# Reading a minibinder interface, side chain by side chain

The surface covered by the binder combined a largely nonpolar stretch of strands and loops with several positively charged side chains. It belonged to a pyridoxamine 5'-phosphate oxidase family protein from the Terrabacteria group.

Target sequence: MHEQNLDIYGHESIPWSRAVKQLETQVQEQGRTCWLATVGPDGSPHIAAVGAVWVDDRFYFTSGPRMRKSRNLAANPRCAVSVSLADIDVVVEGTAKKVSDMKTLERVVKVYVSLGWPAEAADGAITAPFSAPSAGRGPWDLYALTATTAVGVATKEPHGATRWHFDR

The starting binder had 75 residues, forming two helices joined by a loop.

Starting sequence: SEEILKELKKLEKEYNMFKLFLRMMRFEYAQMDENDDLDKELRKELKEDIEEVEELKEEARKALKEFKKKHFGIN

Here is the predicted structure of the unmutated complex.
């Protein structure tokens, strides 16, 4: 991982760890929405609100296979997630892939359960006793966004703006 | 007590979860294309699901309000 200081006011680079601390604790706080951008078949953008969580340096989110974002990701895995956190606005860009590993599914489901979502991992998918937002009726696929680039802009002190590039 | 505070936090999480879910579902519903055949089908399903989750949210709100009134005297 390397960083590029984008600030024009003389502030230092924002360490990636500052964004990670807030991503780990804040993405599902009341009033915060994670916005997922995907690419449609004609190159058109699509943006949807998603129930995302940040686990082990990845965004995870759920989607039903019939949803527009699922259809877009099947044809083009390139995507981005944006969220406004308490003292930094963050955009993460990369590719999303379905998670089929039950160990990962169970770990991420525990995070959703800790947030109050009565989710279960079963048969390579996620279920719940009611329809999930943005995912439709279950069962749902879990997607993992692997970041290639991120941008953070501080909205409180210490101020700054930084682009992070991740090794593949 | 610690048990009362733990239960309060559980009830607050449940209510906040339903509020968040509805906000996302309503936005997803609003973005569906009425002229797309698959979106027409999904839109009808999502409308029914929103109505279900609205009821669950109201139940959670009432449970939280009653718990606060009982244990903290707050209406």
């Amino acid at each position: 991982m390397h960083e590029q200081n984008l600030d024009i006011y003389g502030h230092e680079s924002i360490p990636w760890s500052r964004a990670v601390k807030q991503l780990e604790t804040q993405v599902q706080e009341q009033g915060r929405t994670c916005w997922l951008a995907t690419v449609g078949p004609d190159g058109s953008p699509h943006i949807a609100a998603v129930g995302a969580v940040w686990v082990d340096d990845r965004f995870y989110f759920t989607s039903g296979p019939r949803m527009r974002k699922s259809r877009n990701l099947a044809a083009n895995p390139r995507c981005a997630v944006s969220v406004s956190l308490a003292d930094i606005d963050v955009v993460v860009e990369g590719t999303a892939k379905k998670v089929s590993d039950m160990k990962t599914l169970e770990r991420v489901v525990k995070v959703y359960v800790s947030l109050g979502w009565p989710a279960e991992a079963a048969d390579g998918a996620i279920t719940a006793p009611f329809s999930a937002p943005s995912a439709g009726r279950g069962p749902w696929d879990l997607y993992a966004l692997t970041a290639t680039t991120a941008v953070g802009v501080a909205t409180k002190e210490p101020h700054g703006a930084t682009r992070w590039h991740f090794d593949r | 007590s610690e048990e009362i505070l733990k239960e309060l936090k559980k009830l607050e999480k449940e209510y906040n979860m339903f509020k968040l879910f509805l906000r996302m579902m309503r936005f997803e519903y609003a973005q569906m294309d009425e002229n797309d055949d698959l979106d027409k089908e999904l839109r009808k399903e999502l409308k029914e699901d929103i109505e279900e989750v609205e009821e669950l949210k109201e139940e959670a709100r009432k449970a939280l309000k009653e718990f606060k009134k009982k244990h903290f005297g707050i209406n």

All structures and binding effects here were computed, and no binder was made or measured. Each trial mutated the current lead, meaning the best design up to that point, and was judged against it.

## 1. Phe27Tyr

Phe27Tyr, in the first helix, was expected to make little difference to binding. Both rings packed against target Trp35, and the added hydroxyl brought no new contact. The starting design remained the current lead.

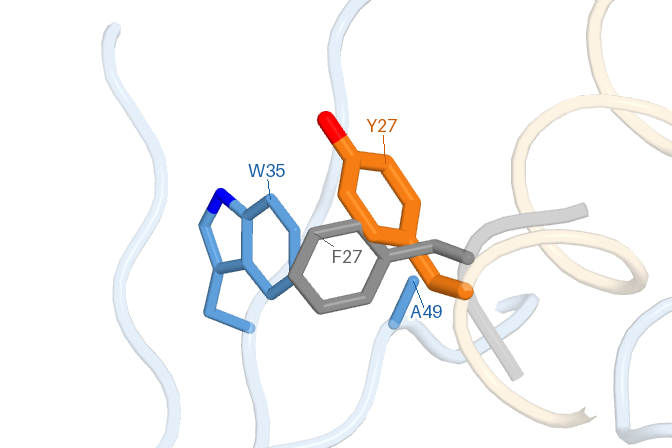
Phe27Tyr beside target Trp35 and Ala49, with the old side chain gray, the new one orange and target residues blue. In every panel, a dashed line is a polar contact in that particular model; the text counts only contacts that most of the models share.

## 2. Asp36Asn

The loop mutation Asp36Asn left predicted binding about the same and was not kept. Aspartate had only grazed target Arg71, and asparagine made no lasting contact, so the lost charge had probably contributed little.

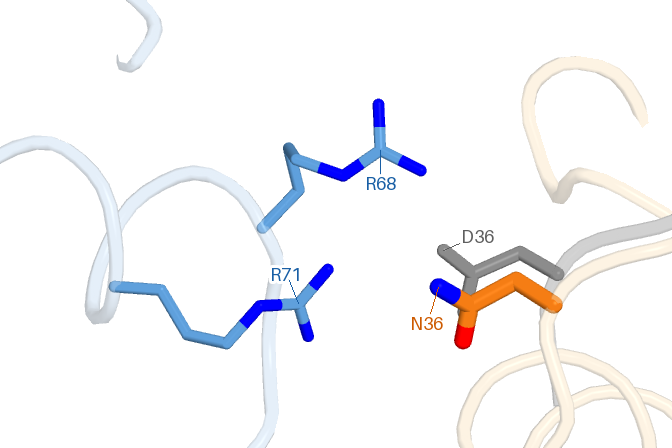
Asp36Asn with target Arg68 and Arg71.

## 3. Met24Ile

Met24Ile, in the first helix, was expected to help, and it entered the current lead. Methionine had packed on target Ala49, Val50, Gly51 and Pro133, and isoleucine kept all but Gly51. Elsewhere, binder Leu20 gained packing on target Gly31 and Arg32, while binder Glu28 gained a hydrogen bond to the backbone of target Ala135. The shorter, branched side chain may have let the helix settle better against this nonpolar patch.

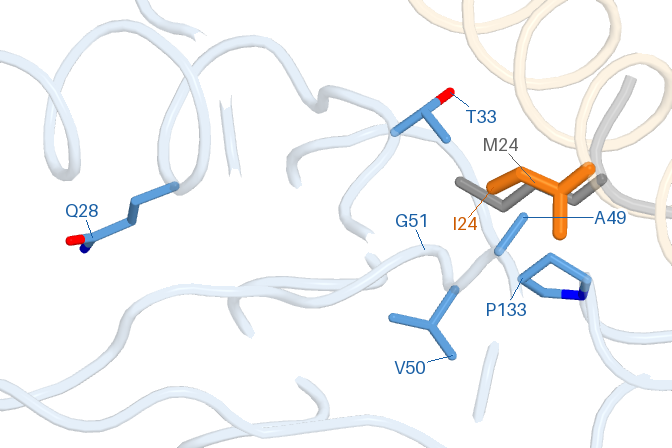
Met24Ile among target Thr33, Ala49, Val50, Gly51 and Pro133.

## 4. Glu14Leu

For Glu14Leu, the expected effect was negligible. This first-helix position went from having no stable contact to brushing target Gly116, apparently too little for a hydrophobic side chain to pay off. Glutamate stayed.

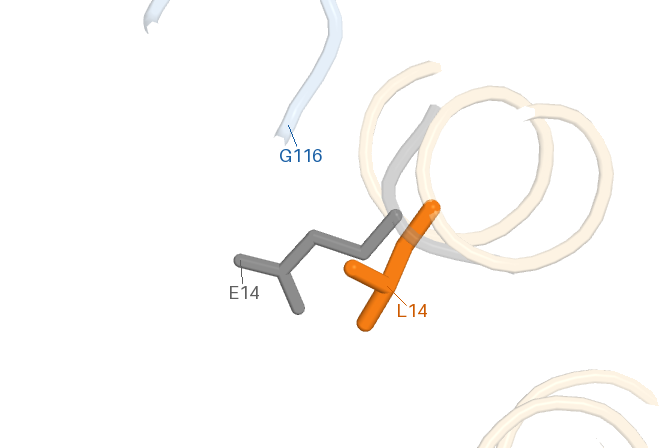
Glu14Leu near target Gly116.

## 5. Glu28Asp

Glu28Asp was expected neither to help nor to hurt, and was set aside. From the first helix, glutamate had formed a salt bridge with target Lys69, packed on Ser134 and hydrogen-bonded to the Ala135 backbone. Aspartate, one carbon shorter, only packed on target Met67, and binder Asp49 also lost its salt bridge to target Arg137. The contacts did not explain why these losses were tolerated.

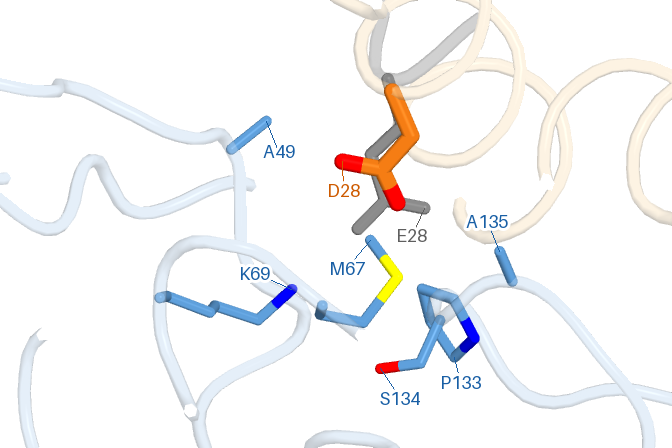
Glu28Asp with target Met67, Lys69, Ser134 and Ala135.

## 6. Glu14Arg and Asp39Glu

Together, Glu14Arg and Asp39Glu were expected to help, and both were carried forward. In the second helix, Asp39 had paired with target Arg68, whereas the longer glutamate formed salt bridges with both Arg68 and Arg71. Position 14 made no stable contact before or after, and binder Glu28 lost its bond to the target's Ala135 backbone. The extra reach at 39 was a plausible cause, although neither mutation was tried alone.

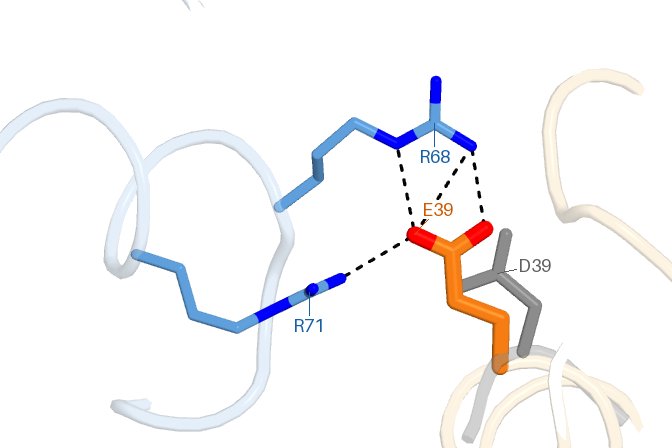
Asp39Glu facing target Arg68 and Arg71.

## 7. Phe18Ile and Glu28Lys

Phe18Ile with Glu28Lys was expected to hurt, so the current lead stood. In the first helix, Phe18 had packed on target Phe130, which isoleucine scarcely reached. Lys28 packed on target Pro133 and hydrogen-bonded to its backbone, but replaced the Lys69 salt bridge with a close approach of like charges. Either that repulsion or the lost aromatic packing could have been responsible.

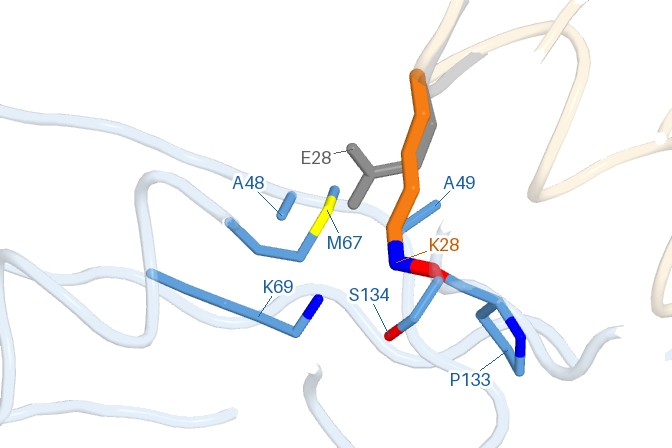
Glu28Lys near target Lys69, Pro133 and Ser134.

## 8. Phe21Tyr and Asp33Ala

Combining Phe21Tyr and Asp33Ala produced no appreciable change in expected binding, and neither was retained. In the first helix, tyrosine preserved phenylalanine's packing on target Trp117 and Pro133 while exchanging Phe130 for Ala132. Loop position 33 only skimmed target Arg68 in either form. One ring seemed to serve about as well as the other.

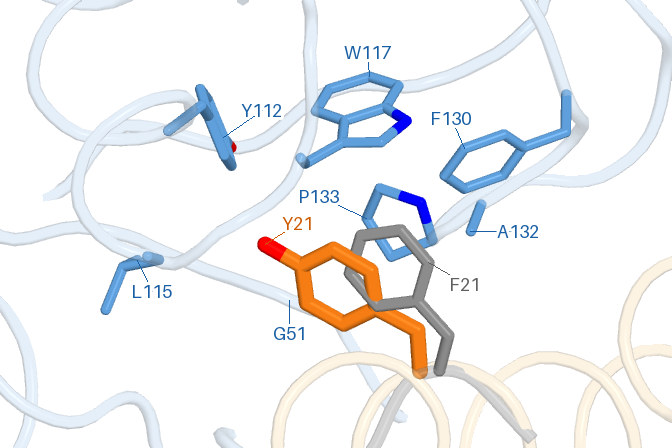
Phe21Tyr among target Trp117, Phe130, Ala132 and Pro133.

## 9. Ile24Met and Leu42Ala

When Ile24Met was paired with Leu42Ala, the result was expected to hurt and was discarded. Methionine gave up target Ala49 while picking up Thr33 and Gly51. In the second helix, Leu42 had rested on target Arg66, whose carbon chain offers nonpolar surface, but alanine hardly touched it. The reversal at 24 fitted trial 3, leaving the separate cost of Ala42 uncertain.

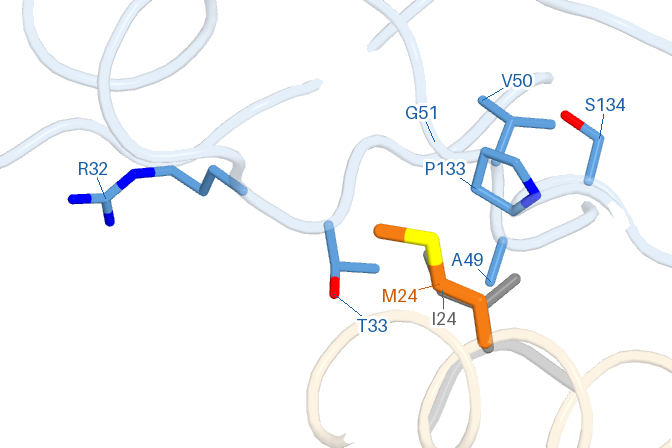
Ile24Met with target Thr33, Ala49, Val50, Gly51 and Pro133.

## 10. Leu38Tyr and Leu42Tyr

Leu38Tyr and Leu42Tyr, both in the second helix, were jointly expected to hurt. Tyr38 kept its packing on target Arg71 but lost Arg66. Tyr42 still packed on Arg66, hydrogen-bonded to it and also reached target Met67. These contacts did not readily explain the setback, though two bulky rings a turn apart may have fitted awkwardly. Both leucines stayed.

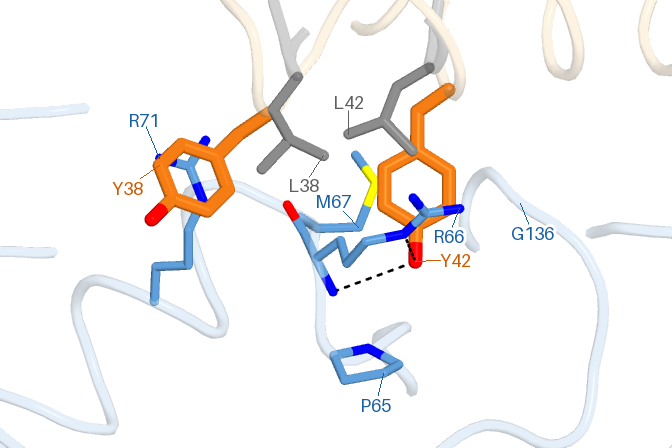
Leu38Tyr and Leu42Tyr beside target Arg66, Met67 and Arg71.

## 11. Phe21Leu, Gln31Asn and Glu45Lys

The combination of Phe21Leu, Gln31Asn and Glu45Lys was expected to hurt and went no further. Leu21 lost target Trp117 while gaining Ala132. At the end of the first helix, the shorter Asn31 lost glutamine's hydrogen bond to the target's Ile47 backbone. In the second helix, Glu45 had paired with target Arg66 and packed on Arg137, whereas lysine held neither. Binder Glu52 gained a salt bridge to Arg137, apparently insufficient compensation, and no single mutation could be blamed.

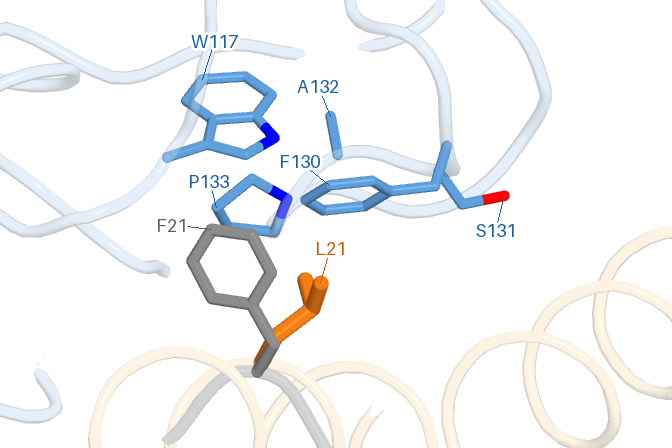
Phe21Leu near target Trp117, Phe130, Ala132 and Pro133.

## 12. Glu28Arg and Leu38Ile

With Glu28Arg and Leu38Ile, the expected effect was to hurt binding, and the current lead was unchanged. Arg28 lost glutamate's salt bridge and its packing on target Ser134, and placed a positive charge near target Lys69. Ile38 only grazed target Arg66 and Arg71, where leucine had packed. The echo of trial 7 suggested repulsion at 28, without isolating it.

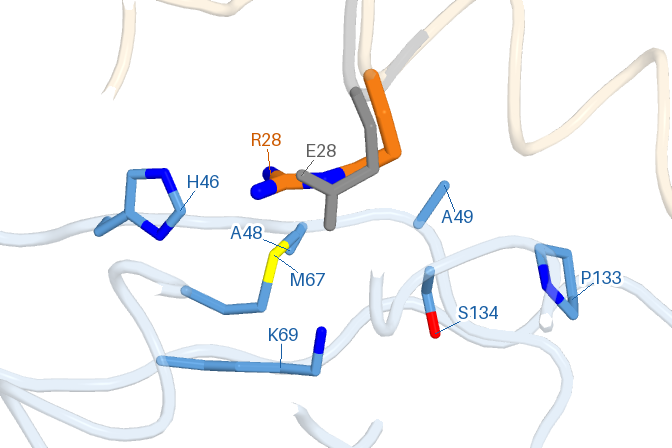
Glu28Arg near target Lys69, Pro133 and Ser134.

## 13. Glu39Gln, Glu48Met and Asp49Val

Glu39Gln, Glu48Met and Asp49Val were expected to hurt as a group, and were dropped. Each removed a negative charge from the second helix. Gln39 lost the salt bridges to target Arg68 and Arg71, and Met48 lost the one to Arg137. Val49 packed on target Ser131 and Arg137 but could reproduce neither aspartate's hydrogen bond to the former nor its salt bridge to the latter. Removing so much polar pairing at once probably accounted for the result.

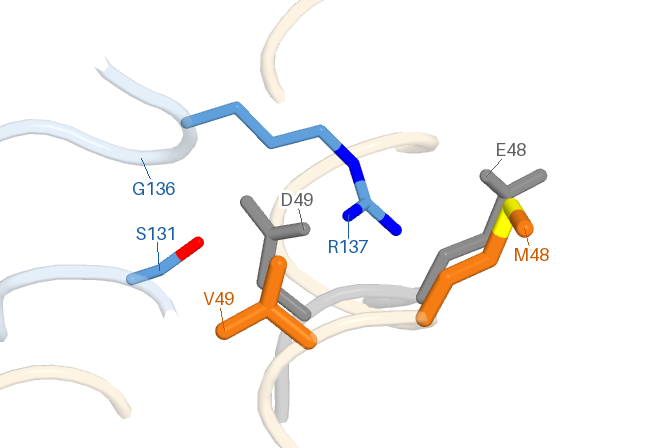
Glu48Met and Asp49Val with target Ser131, Gly136 and Arg137.

## 14. Phe18Trp and Glu45Val

Phe18Trp plus Glu45Val came out roughly level in expected binding, and the pair was not adopted. Tryptophan maintained the packing on target Phe130. Valine gave up the Arg66 salt bridge and Arg137 packing, merely brushing target Ala135 and Gly136, while contacts along the first helix shifted. Either Glu45 was dispensable or other changes offset its loss.

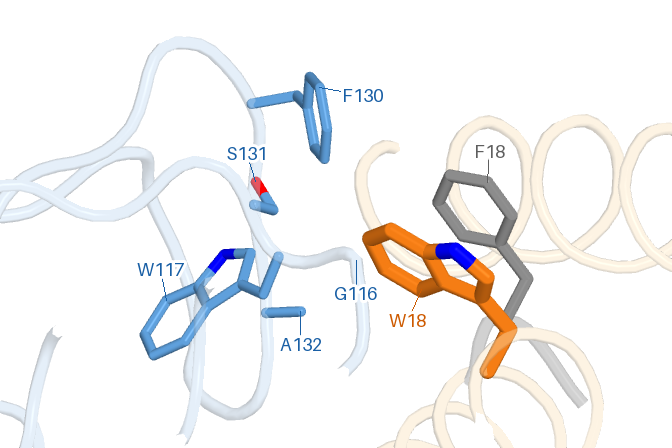
Phe18Trp beside target Gly116, Trp117 and Phe130.

## 15. Leu20Val and Glu28Gln

Leu20Val and Glu28Gln, made together, were expected to hurt and were rejected. In the first helix, Leu20 had covered target Gly31, Arg32 and Thr33, but the smaller valine only skimmed Gly31. Neutral Gln28 packed on target Pro133 and bonded to its backbone, without a salt bridge to Lys69. Since trial 5 had tolerated losing that bridge, the reduced packing at 20 may have mattered.

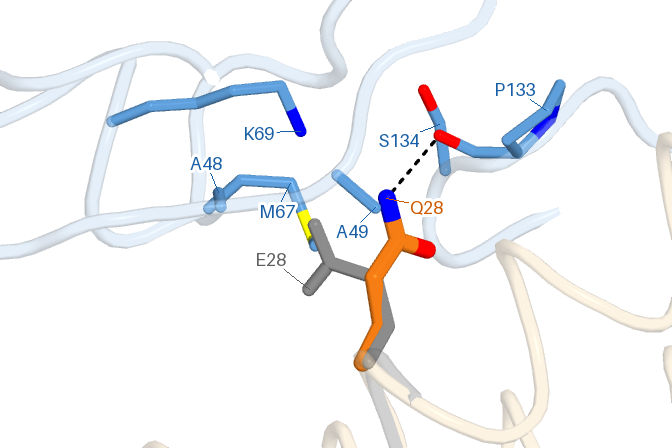
Glu28Gln with target Lys69, Pro133 and Ser134.

## 16. Phe21His, Leu38Ile and Asp49Asn

Phe21His, Leu38Ile and Asp49Asn were collectively expected to help, and all joined the current lead. His21 retained target Trp117 and Pro133 but released Phe130, and Ile38 retained Arg71 but released Arg66. Asn49 kept its hydrogen bond to target Ser131 and traded the Arg137 salt bridge for a hydrogen bond to the Gly136 backbone. Unlike a charged carboxylate, an amide can both donate and accept such bonds.

Elsewhere, binder Arg14 bonded to the target's Gly116 backbone, and binder Met25 and Glu28 gained packing on target Ala132 and Pro133, respectively. A better fit along these loops was plausible, but the credit could not be divided.

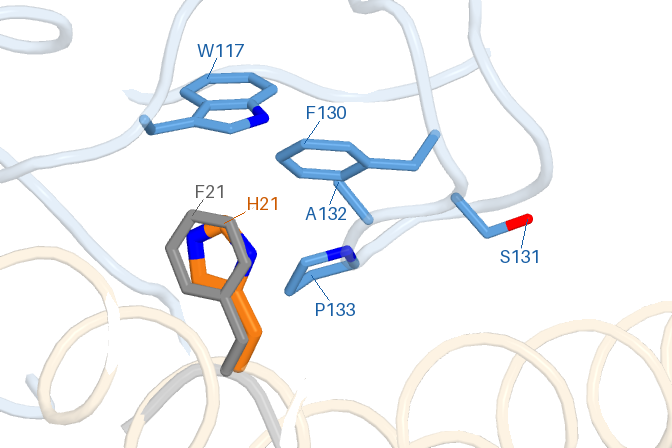
Phe21His among target Trp117, Phe130, Ala132 and Pro133.

## 17. Glu28Asp, Asn49Asp and Phe67Tyr

Applying Glu28Asp, Asn49Asp and Phe67Tyr was expected to hurt, so none was kept. Asp28 retained only target Met67, losing the Lys69 salt bridge, Pro133 packing and hydrogen bonds to Ser134. Asp49 held target Ser131 but lost the Gly136 backbone bond. Binder position 67, in the second helix, made no stable contact either way. Glu28Asp alone had been neutral in an earlier lead, so the cost may have come from position 49 or from richer contacts now at stake at 28.

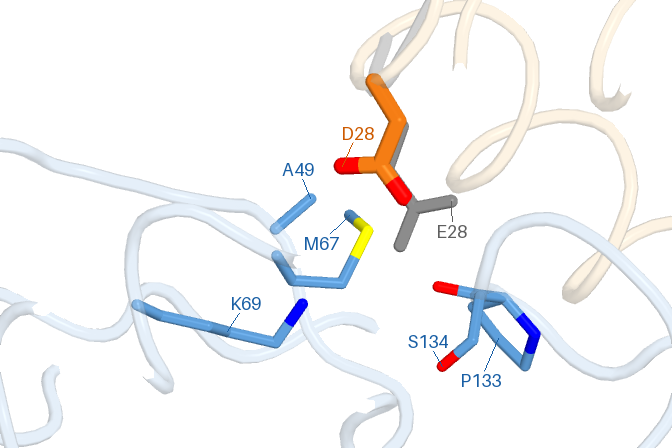
Glu28Asp near target Met67, Lys69, Pro133 and Ser134.

## What this target wants from a binder

The best design came from trial 16 and carried Glu14Arg, Phe21His, Met24Ile, Leu38Ile, Asp39Glu and Asp49Asn. Its predicted binding was far better than that of the start, and its interface was modelled with confidence.

Final sequence: SEEILKELKKLEKRYNMFKLHLRIMRFEYAQMDENDDIEKELRKELKENIEEVEELKEEARKALKEFKKKHFGIN

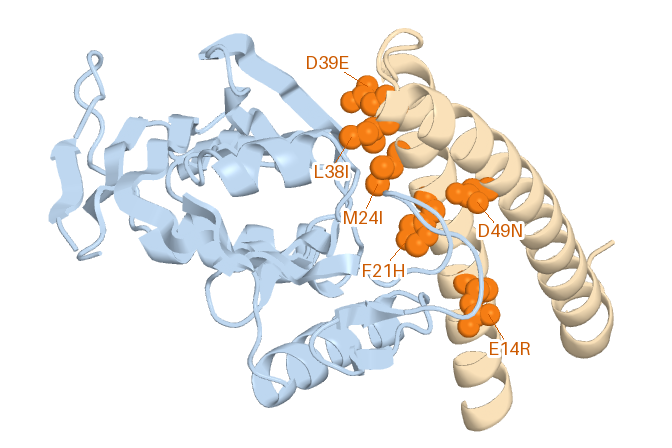
The whole final complex, with the target pale blue, the binder pale orange and side chains that differ from the start as orange spheres.

Along the binder's first helix, the predictions favored isoleucine at 24 against target Ala49, Val50 and Pro133, the only improvement traced to a single mutation. More tentatively, they favored rings at binder positions 18, 21 and 27, facing target Phe130, Trp117 and Trp35, respectively. Binder Leu20 covered target Gly31 and Thr33, while binder Gln31 reached the target's Ile47 backbone.

Against the basic residues, the predictions favored glutamate at binder positions 28, for target Lys69, and 39, for target Arg68 and Arg71. Medium-sized aliphatic side chains suited binder positions 38 and 42. At 49, the best design used asparagine to bond with target Ser131 and the Gly136 backbone.

The predictions argued against positive charge at binder position 28, shrinking 20 or 42, paired tyrosines at 38 and 42, and stripping several acids from the second helix at once. Each of these warnings came from combined mutations, so none established the cost of a single change.